The target is a putative PIN-family toxin component of a bacterial toxin-antitoxin system.

Target sequence: MLRIVIDTNIWIRALLGGKVTLPVLRAWQTGKFQVVVSQPLLDELDKVWQRPRLKNRINAEHAVILLEQLNWRGIMVEPTTIPPRCRDPKDHPD

Starting antibody Fv, with heavy (HC) and light (LC) chains each numbered sequentially: VH: EVQLQQSGAELVKPGASVKLSCKASGYTFTNYFIHWVKQRPGQGLEWIGLIYPRSGIEYYNEKFKTRATLTVDKSSSTAYMQLSSLTSEDSAVYYCARRNLDEDTSLYDVWGTGTTVTVSS VL: QIVLTQSPALMAASPGEKVTITCSVSSSLVDSYFHWYQQKSETSPKPWIYGASNLASGVPIRFSGSGSGTSYSLTISSLEAEDAATYYCQQTFSGSYTFGGGTKLEIK

Here is the predicted structure of the unmutated complex.
Amino acid sequence: MLRIVIDTNIWIRALLGGKVTLPVLRAWQTGKFQVVVSQPLLDELDKVWQRPRLKNRINAEHAVILLEQLNWRGIMVEPTTIPPRCRDPKDHPD
Amino acid sequence: EVQLQQSGAELVKPGASVKLSCKASGYTFTNYFIHWVKQRPGQGLEWIGLIYPRSGIEYYNEKFKTRATLTVDKSSSTAYMQLSSLTSEDSAVYYCARRNLDEDTSLYDVWGTGTTVTVSS
Amino acid sequence: QIVLTQSPALMAASPGEKVTITCSVSSSLVDSYFHWYQQKSETSPKPWIYGASNLASGVPIRFSGSGSGTSYSLTISSLEAEDAATYYCQQTFSGSYTFGGGTKLEIK
């Protein structure tokens, strides 16, 4: 199953009803591929769609449903963080 | 039968807060958005905000965003609106209403009975 | 912000007359996002017409909705006394879900 990271601006274009982005959204909703998300991405999407120039062009119910679907159906990953300093697993017996 | 039963009238002082309830019955509470609407005496209808009961995600009219808080209790099928820092301009009837998720053509198909809030000094 | 402007704000008509109420919208809508409600004194608004032209359950066939884009109308073909009410238009497209200011219809 193909796993895809989709940027916030593509989700925004889908919420605006874009001809290119709506088919991508529907393909995801029907299970054609999996979407990888992170909490910062979801938080960014939530803030961006509410910007004054966008909120008058986006249906709030559609945005709320999309956020819930991403949270429910998305493959959640943590953003890249500084990993703890670990040696070779053989050197850190545990 | 589908119903939205709202709490009784409130008489409050300026600066106080009020928490209004909206109890749903006769349908699956988590399948419908709940919207809140304000109507001042002799004036029209003003949208306050919405909440999706399944997720608890809310969205507000900018005019109310700093003073209104929408919540749900799924176990009792009840939606709540708390409004803080009340002034005489908040004296109104407050409605909850549900909206069907199935089609964009839906309107608010079921309205609550309304709660009258009177803010007096 | 999509603004809905109803006209007239107040009108009176006699039983049997044809009544038309209008709602102008500041931005073009797809009709599926445009609705009408009826509200009688001391009661909650009732669903009346949805998607511009579809009658809600229980609404008499003397009512109809028409229009598109930026101009919508509610028409009563032959007014009856029970039609005295305030009628509100609403859009559900943008995130503010705005209503018109209302048209109060009185019976003479």

All structures and binding outcomes here are computational predictions, and none has been measured.

The first candidate makes the substitutions LC Ser94Pro/Tyr97Asp. Ser94 rests against target Asn56, while Tyr97 hydrogen-bonds to target Asn59 and the backbone of Ala60 and Glu61. Predicted binding is far weaker, and the starting design remains the parent sequence. The model cannot place this antibody reliably. Proline may constrain the loop, and aspartate could put a negative charge near target Glu61.

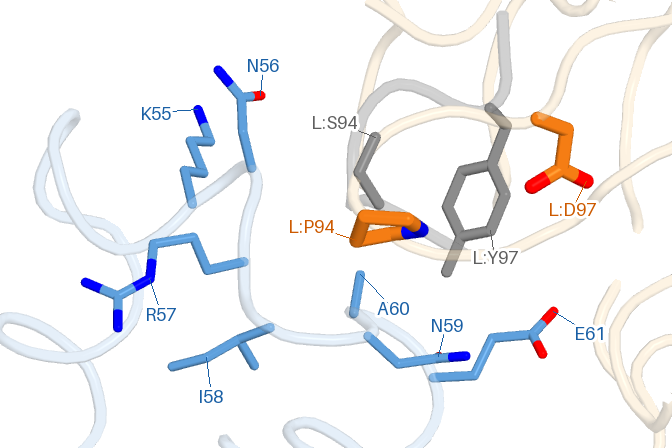
LC Ser94Pro/Tyr97Asp beside target Lys55 to Glu61, with old side chains in gray, new ones in orange and target residues in blue. Here and below, any dashes link polar atoms that lie close in one sampled model; the text counts only contacts that most of the models share.

Candidate 2 combines HC Tyr52Phe with LC Phe93Tyr/Tyr97Ile. Tyr52 lies against target Val64 and Glu68, Phe93 meets Arg57 and bonds to Asn59 through its backbone, and Tyr97 reaches Asn59 to Glu61. This is a poorer predicted binder, so the parent sequence stays. Its pose is uncertain, though losing the ring at LC 97 is one plausible cost.

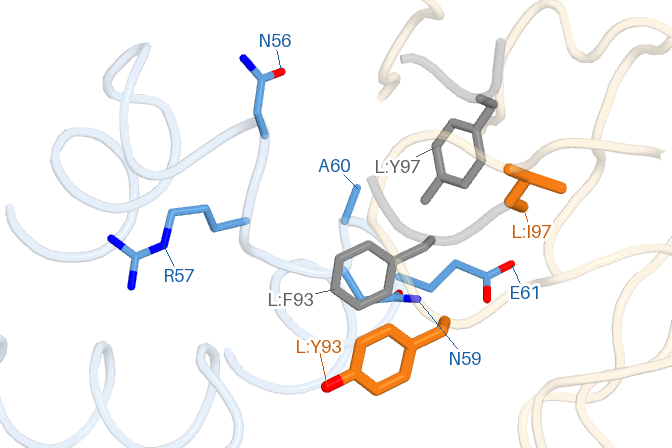
LC Phe93Tyr/Tyr97Ile with target Asn56, Arg57 and Asn59 to Glu61.

Candidate 3 carries HC Arg99Ser and LC Ser94Gly/Gly95Ser. Arg99 forms a salt bridge with target Glu61, Ser94 touches Asn56, and Gly95 only grazes Lys55, Ile58 and Ala60. Predicted binding is stronger, and this becomes the parent sequence.

Ser99 now hydrogen-bonds to target Glu61, and HC Ser106 gains bonds to both Glu61 and Asn59. Gly94 makes little contact, but Ser95 settles against target Trp49 and Lys55 and forms backbone-to-backbone hydrogen bonds with Lys55 and Ile58. A flexible glycine may let the loop line up with the target's main chain, although the substitutions cannot be credited separately.

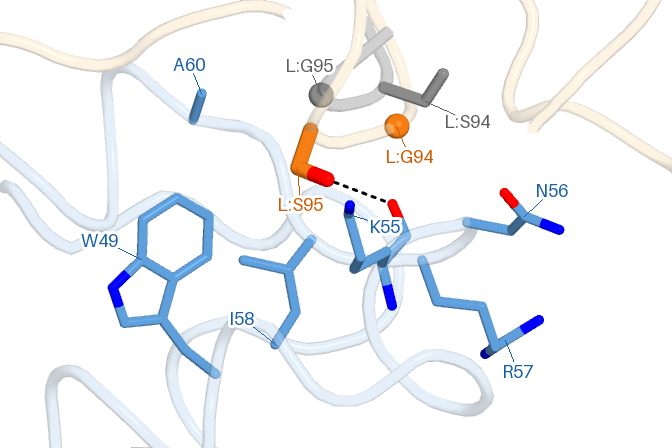
LC Ser94Gly/Gly95Ser with target Trp49, Lys55 to Ile58 and Ala60.

Next come HC Leu50Asp/Ser106Leu and LC Ser95Lys. Leu50 touches target Ala60, Ser106 bonds to Asn59 and Glu61, and Ser95 holds the backbone of Lys55 and Ile58. Predicted binding is much weaker, and the substitutions are dropped. No dependable structure emerges. Leucine cannot supply serine's side-chain hydrogen bonds, and the new charges may sit badly at a close-fitting interface.

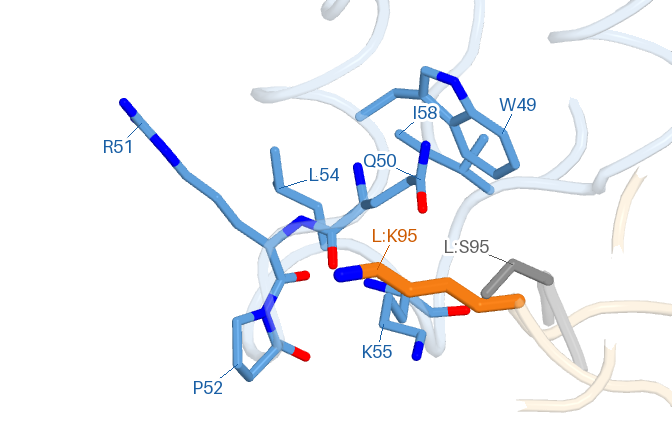
LC Ser95Lys laid onto the parent sequence's pose, near target Trp49, Gln50, Lys55 and Ile58.

Candidate 5 tries HC Leu50Trp/Leu101Gln with LC Ser95Leu. Leu50 meets target Ala60, Leu101 brushes Glu61 and Ile65, and Ser95 adjoins Trp49 and Lys55. The result is a far poorer predicted binder and is set aside. Tryptophan might crowd Ala60, but with the pose unresolved that is only a guess.

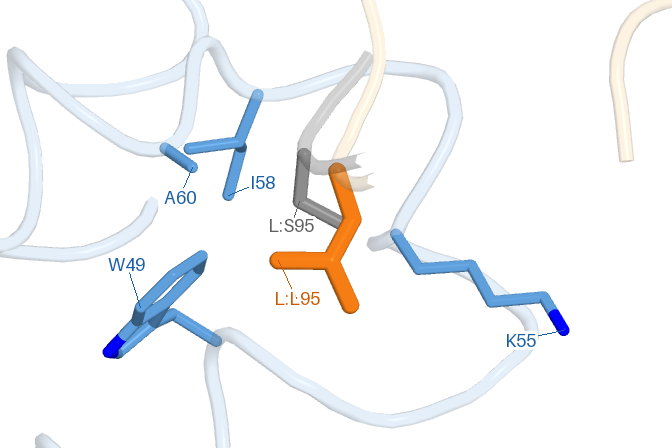
LC Ser95Leu with target Trp49, Lys55, Ile58 and Ala60.

In candidate 6, HC Tyr59Leu/Ser106Thr accompanies LC Ser95Arg. Tyr59 spans target Trp49, Gln50 and Ala60, Ser106 bonds to Asn59 and Glu61, and Ser95 pairs with Lys55 and Ile58. Predicted binding is weaker, leaving the parent sequence in place. Leu59 reaches only Trp49, Thr106 touches Glu61 without serine's hydrogen bonds, and Arg95 loses the backbone bond to Ile58. Any of these losses could contribute.

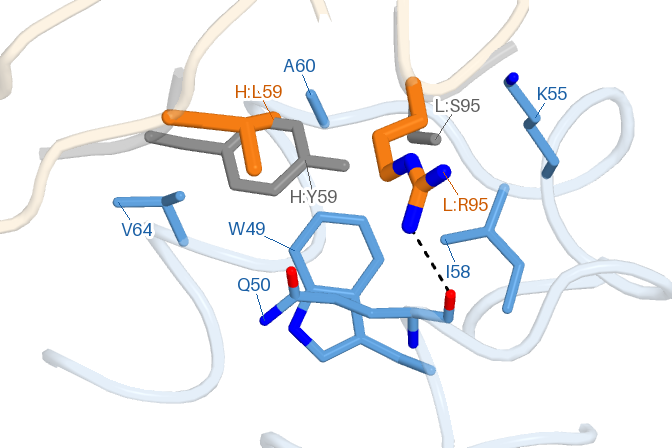
LC Ser95Arg and HC Tyr59Leu with target Trp49, Gln50, Lys55, Ile58, Ala60 and Val64.

Candidate 7 is LC Tyr33Leu/Ser95Tyr. Tyr33 touches target Gly18 and His62 and bonds to the Gly18 backbone, while Ser95 lies along Trp49, Lys55 and Ile58. Predicted binding is essentially unchanged, and the parent sequence is kept. Leu33 retains only the His62 contact. Tyr95 preserves the main-chain pairing with Lys55 and Ile58 and also reaches Ala60, which suggests that a large side chain can fit here if the backbone stays aligned.

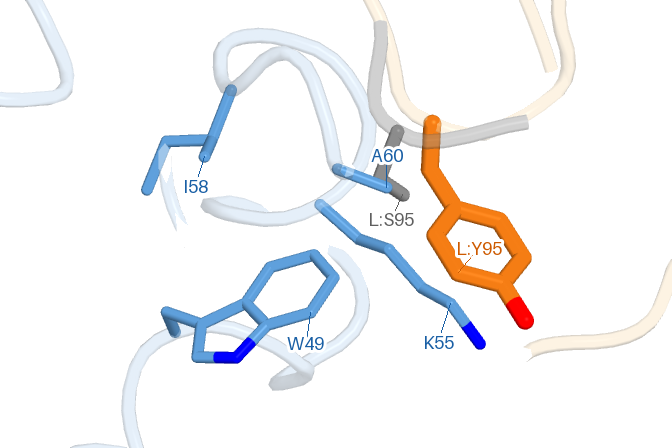
LC Ser95Tyr with target Trp49, Lys55, Ile58 and Ala60.

Candidate 8 pairs HC Phe33Tyr with LC Thr92Leu. Phe33 nestles against target Glu61, Val64 and Ile65, and the backbone of Thr92 bonds to Asn59. Predicted binding is far weaker, so neither substitution is kept. The model finds no convincing arrangement. An added hydroxyl may suit the nonpolar Val64 and Ile65 poorly, or leucine may disturb the LC loop.

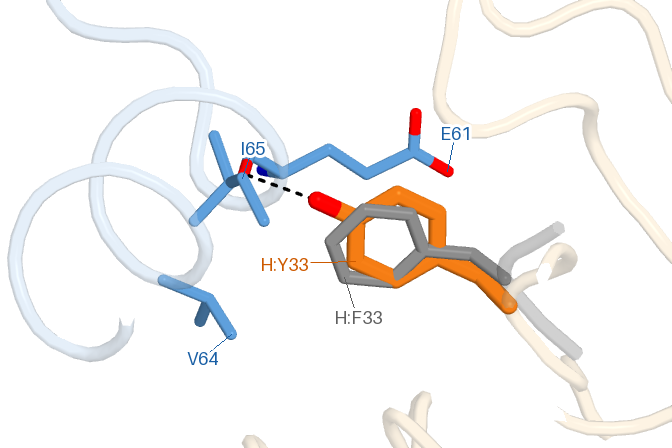
HC Phe33Tyr with target Glu61, Val64 and Ile65.

HC Tyr59Trp and LC Phe93Gln/Ser95Phe make up candidate 9. Tyr59 covers target Trp49, Gln50 and Ala60. Phe93 contacts Gly17, Asn56 and Arg57 and pairs with the Asn59 backbone, while Ser95 pairs with Lys55 and Ile58. This poorer predicted binder is not carried forward.

The antibody shifts on the target, with Trp59 moving to Lys55 and Ala60, Gln93 only skimming Asn59 and His62, and Phe95 resting on Asn56. LC 93 and 95 both lose their backbone pairing, and new bonds from LC Thr92 and Gly94 apparently do not compensate.

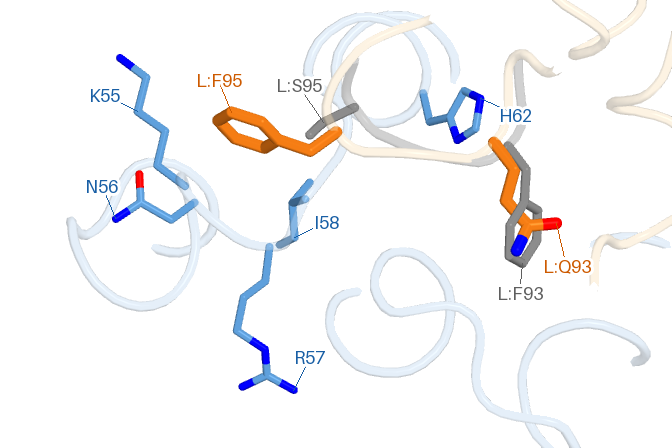
LC Phe93Gln/Ser95Phe, with the old binder laid onto the new pose, beside target Lys55 to Ile58 and His62.

Candidate 10 introduces HC Phe33Tyr/Asp104Trp. Phe33 sits on target Glu61, Val64 and Ile65, and Asp104 hydrogen-bonds to His62. Predicted binding is much weaker, no trustworthy pose appears, and the parent sequence stands. Phe33Tyr has now fared badly with different partners, which casts suspicion on it, though the bulk of Trp104 could also be responsible.

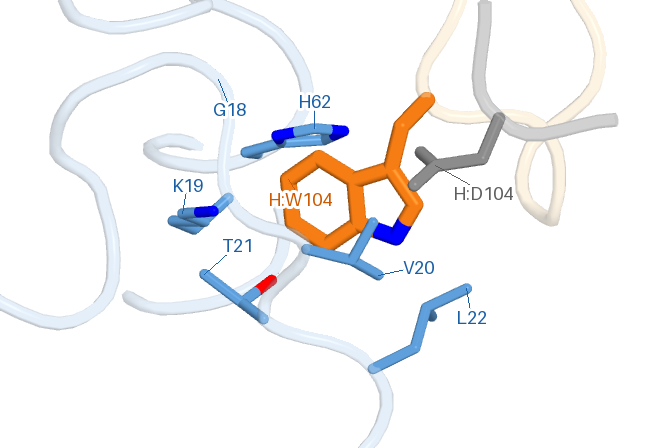
HC Asp104Trp laid onto the parent sequence's pose, near target Gly18 to Leu22 and His62.

Candidate 11 combines HC Ser99Gly with LC Gly94Ser. Ser99 bonds to target Glu61, while Gly94 passes lightly along Lys55 to Ala60. It is a poorer predicted binder and is discarded. Gly99 has no hydroxyl to offer Glu61. Ser94 regains its contact with target Asn56, but LC Ile2 loses its own. The missing hydrogen bond or a less flexible loop could explain the decline.

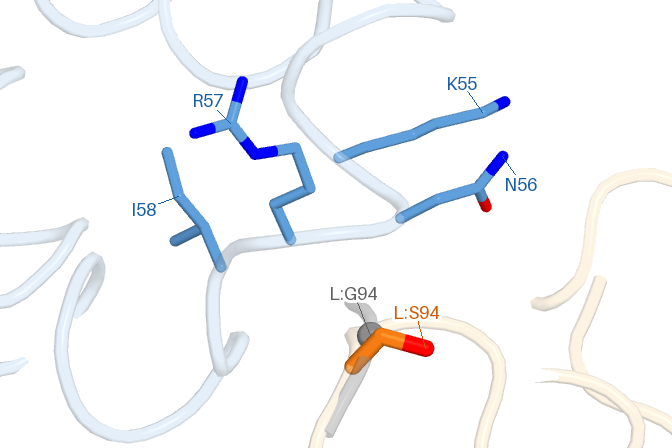
LC Gly94Ser with target Lys55 to Ile58.

Candidate 12 brings HC Arg54Lys/Ile57Leu together with LC Gly94Tyr. Arg54 now only grazes target Glu68 and Gln69, Ile57 touches Val64 and Glu68, and Gly94 skirts Lys55 to Ala60. Predicted binding is weaker, so the parent sequence holds.

Lys54 stays marginal and Leu57 keeps only Val64. Tyr94 meets target Asn56 and Arg57, but LC Ile2 and Phe93 lose their respective contacts there, and HC Ser106 loses its bond to Asn59. The tyrosine may displace its neighbors more than it adds to them.

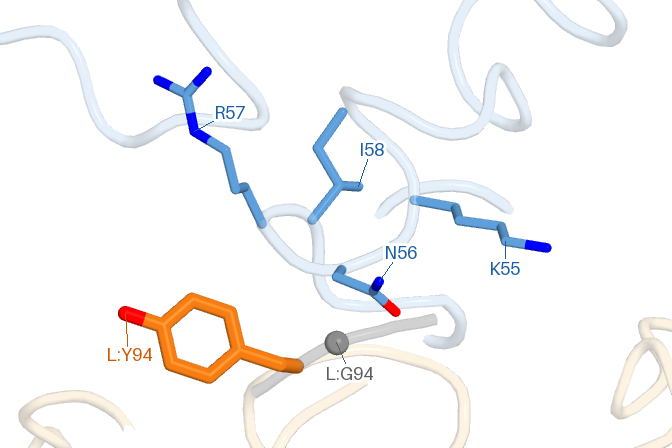
LC Gly94Tyr with target Lys55 to Ile58.

HC Phe33Asn/Ser106Lys follows as candidate 13. Phe33 covers target Glu61, Val64 and Ile65, and Ser106 links Asn59 and Glu61. The candidate is a far poorer predicted binder and goes no further. Asn33 hydrogen-bonds to Glu61 but leaves Val64 and Ile65, while Lys106 touches Glu61 without forming a salt bridge. The lost nonpolar contact and serine bonds probably outweigh the gains.

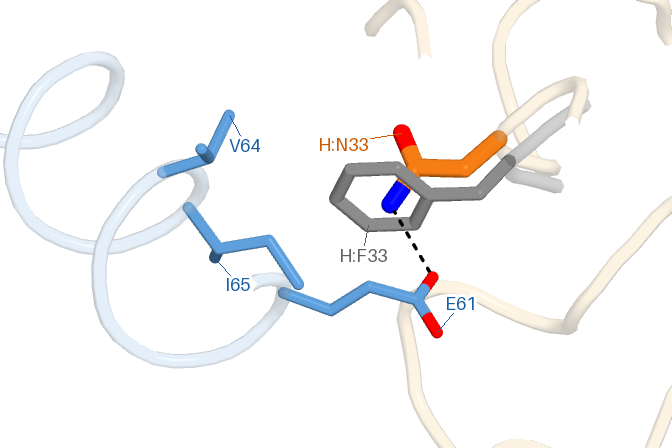
HC Phe33Asn with target Glu61, Val64 and Ile65.

Candidate 14 makes HC Tyr59Ile/Ser99His. Tyr59 lies across target Trp49, Gln50 and Ala60, and Ser99 bonds to Glu61. Predicted binding is weaker, and both original residues stay. Ile59 trades Gln50 for Val64. His99 still bonds to Glu61, but HC Ser106 loses target Asn59, perhaps because a larger residue at 99 unsettles the loop they share.

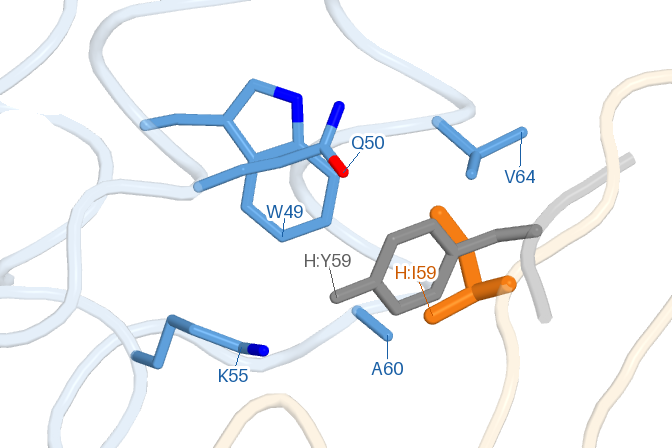
HC Tyr59Ile with target Trp49, Gln50, Lys55, Ala60 and Val64.

Candidate 15 joins HC Tyr59Pro to LC Phe93Val/Ser95Ile. Tyr59 meets target Trp49, Gln50 and Ala60, while Phe93 and Ser95 pair with the backbone at Asn59, Lys55 and Ile58. Predicted binding is far weaker, and the candidate is passed over. Its placement is uncertain. Aromatic surface is lost on both chains, and proline and the branched side chains may distort the local backbone.

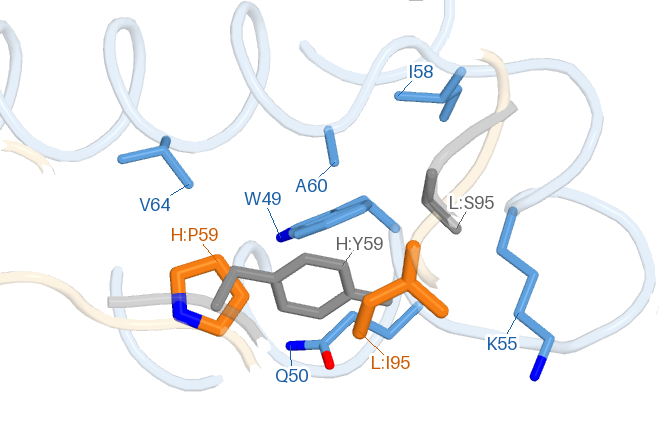
LC Ser95Ile and HC Tyr59Pro with target Trp49, Gln50, Lys55, Ile58, Ala60 and Val64.

Candidate 16 is LC Tyr33Leu/Tyr97Phe. Tyr33 contacts target Gly18 and His62, and Tyr97 hydrogen-bonds to Asn59. This is a better predicted binder and takes over as the parent sequence.

Leu33 stays against Gly18, Phe97 lies against Asn59 and Glu61, and HC Asp104 gains a backbone bond to target His62. Both tyrosines' hydrogen bonds are gone, so close nonpolar fit may matter more here. Tyr33Leu also appeared in the neutral candidate 7, which points toward Phe97 without isolating it.

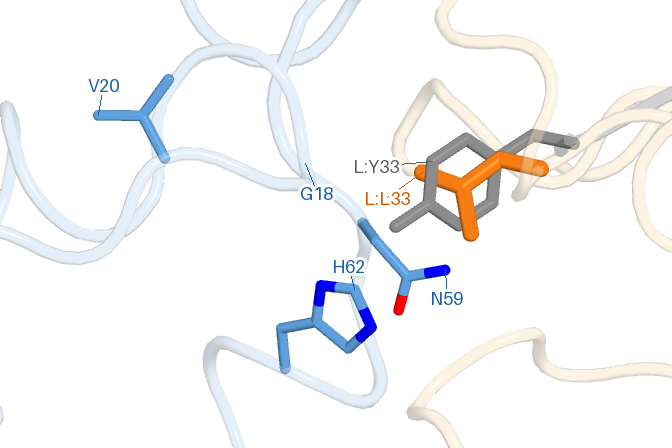
LC Tyr33Leu with target Gly18, Val20, Asn59 and His62.

Candidate 17 adds HC Ile57Arg/Asn100His. Ile57 touches target Val64, and Asn100 has no consistent contact with the target. Predicted binding is stronger, and both substitutions are carried forward. Arg57 keeps the Val64 contact and reaches target Asp46 with a salt bridge, a likely benefit of its long, positively charged side chain. His100 also stays off the target, so the contacts reveal no role for it.

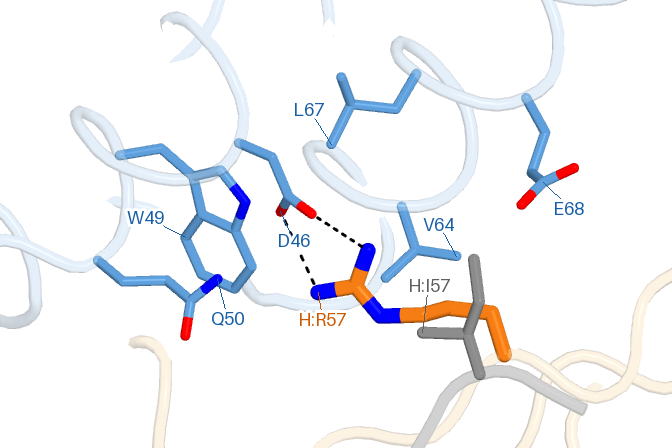
HC Ile57Arg with target Asp46, Trp49, Gln50, Val64, Leu67 and Glu68.

Candidate 17 is the best design overall, with a confidently modelled interface and far stronger predicted binding than the start. It carries HC Ile57Arg/Arg99Ser/Asn100His and LC Tyr33Leu/Ser94Gly/Gly95Ser/Tyr97Phe.

Final sequence: VH: EVQLQQSGAELVKPGASVKLSCKASGYTFTNYFIHWVKQRPGQGLEWIGLIYPRSGREYYNEKFKTRATLTVDKSSSTAYMQLSSLTSEDSAVYYCARSHLDEDTSLYDVWGTGTTVTVSS VL: QIVLTQSPALMAASPGEKVTITCSVSSSLVDSLFHWYQQKSETSPKPWIYGASNLASGVPIRFSGSGSGTSYSLTISSLEAEDAATYYCQQTFGSSFTFGGGTKLEIK

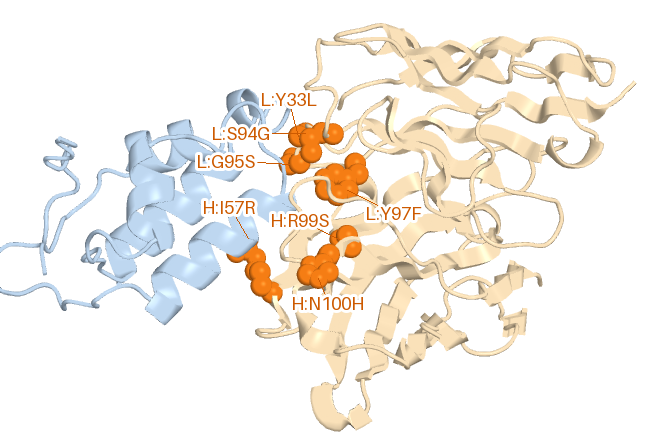
The whole final complex, with the target in pale blue, the binder in pale orange and side chains that differ from the start as orange spheres.

For this target, the predictions favor aromatic cover for its helical surface: HC Phe33 on Glu61, Val64 and Ile65, HC Tyr52 on Val64 and Glu68, and HC Tyr59 on Trp49, Gln50 and Ala60. Target Glu61 is well served by hydrogen bonds from HC His35, Ser99 and Ser106, with LC Phe97 alongside. At the edges, the favored design offers HC Arg57 to target Asp46 and LC Leu33 to Gly18 and His62.

Along the target's Lys55 to Asn59 loop, the predictions favor backbone pairing, supplied by LC Phe93 and Ser95 with a glycine between them. They disfavor candidates that break this pairing, replace HC Phe33 or Tyr59, enlarge HC Ser106, or remove the ring at LC 97. Because substitutions were always tried in groups, these preferences describe combinations more firmly than any single position.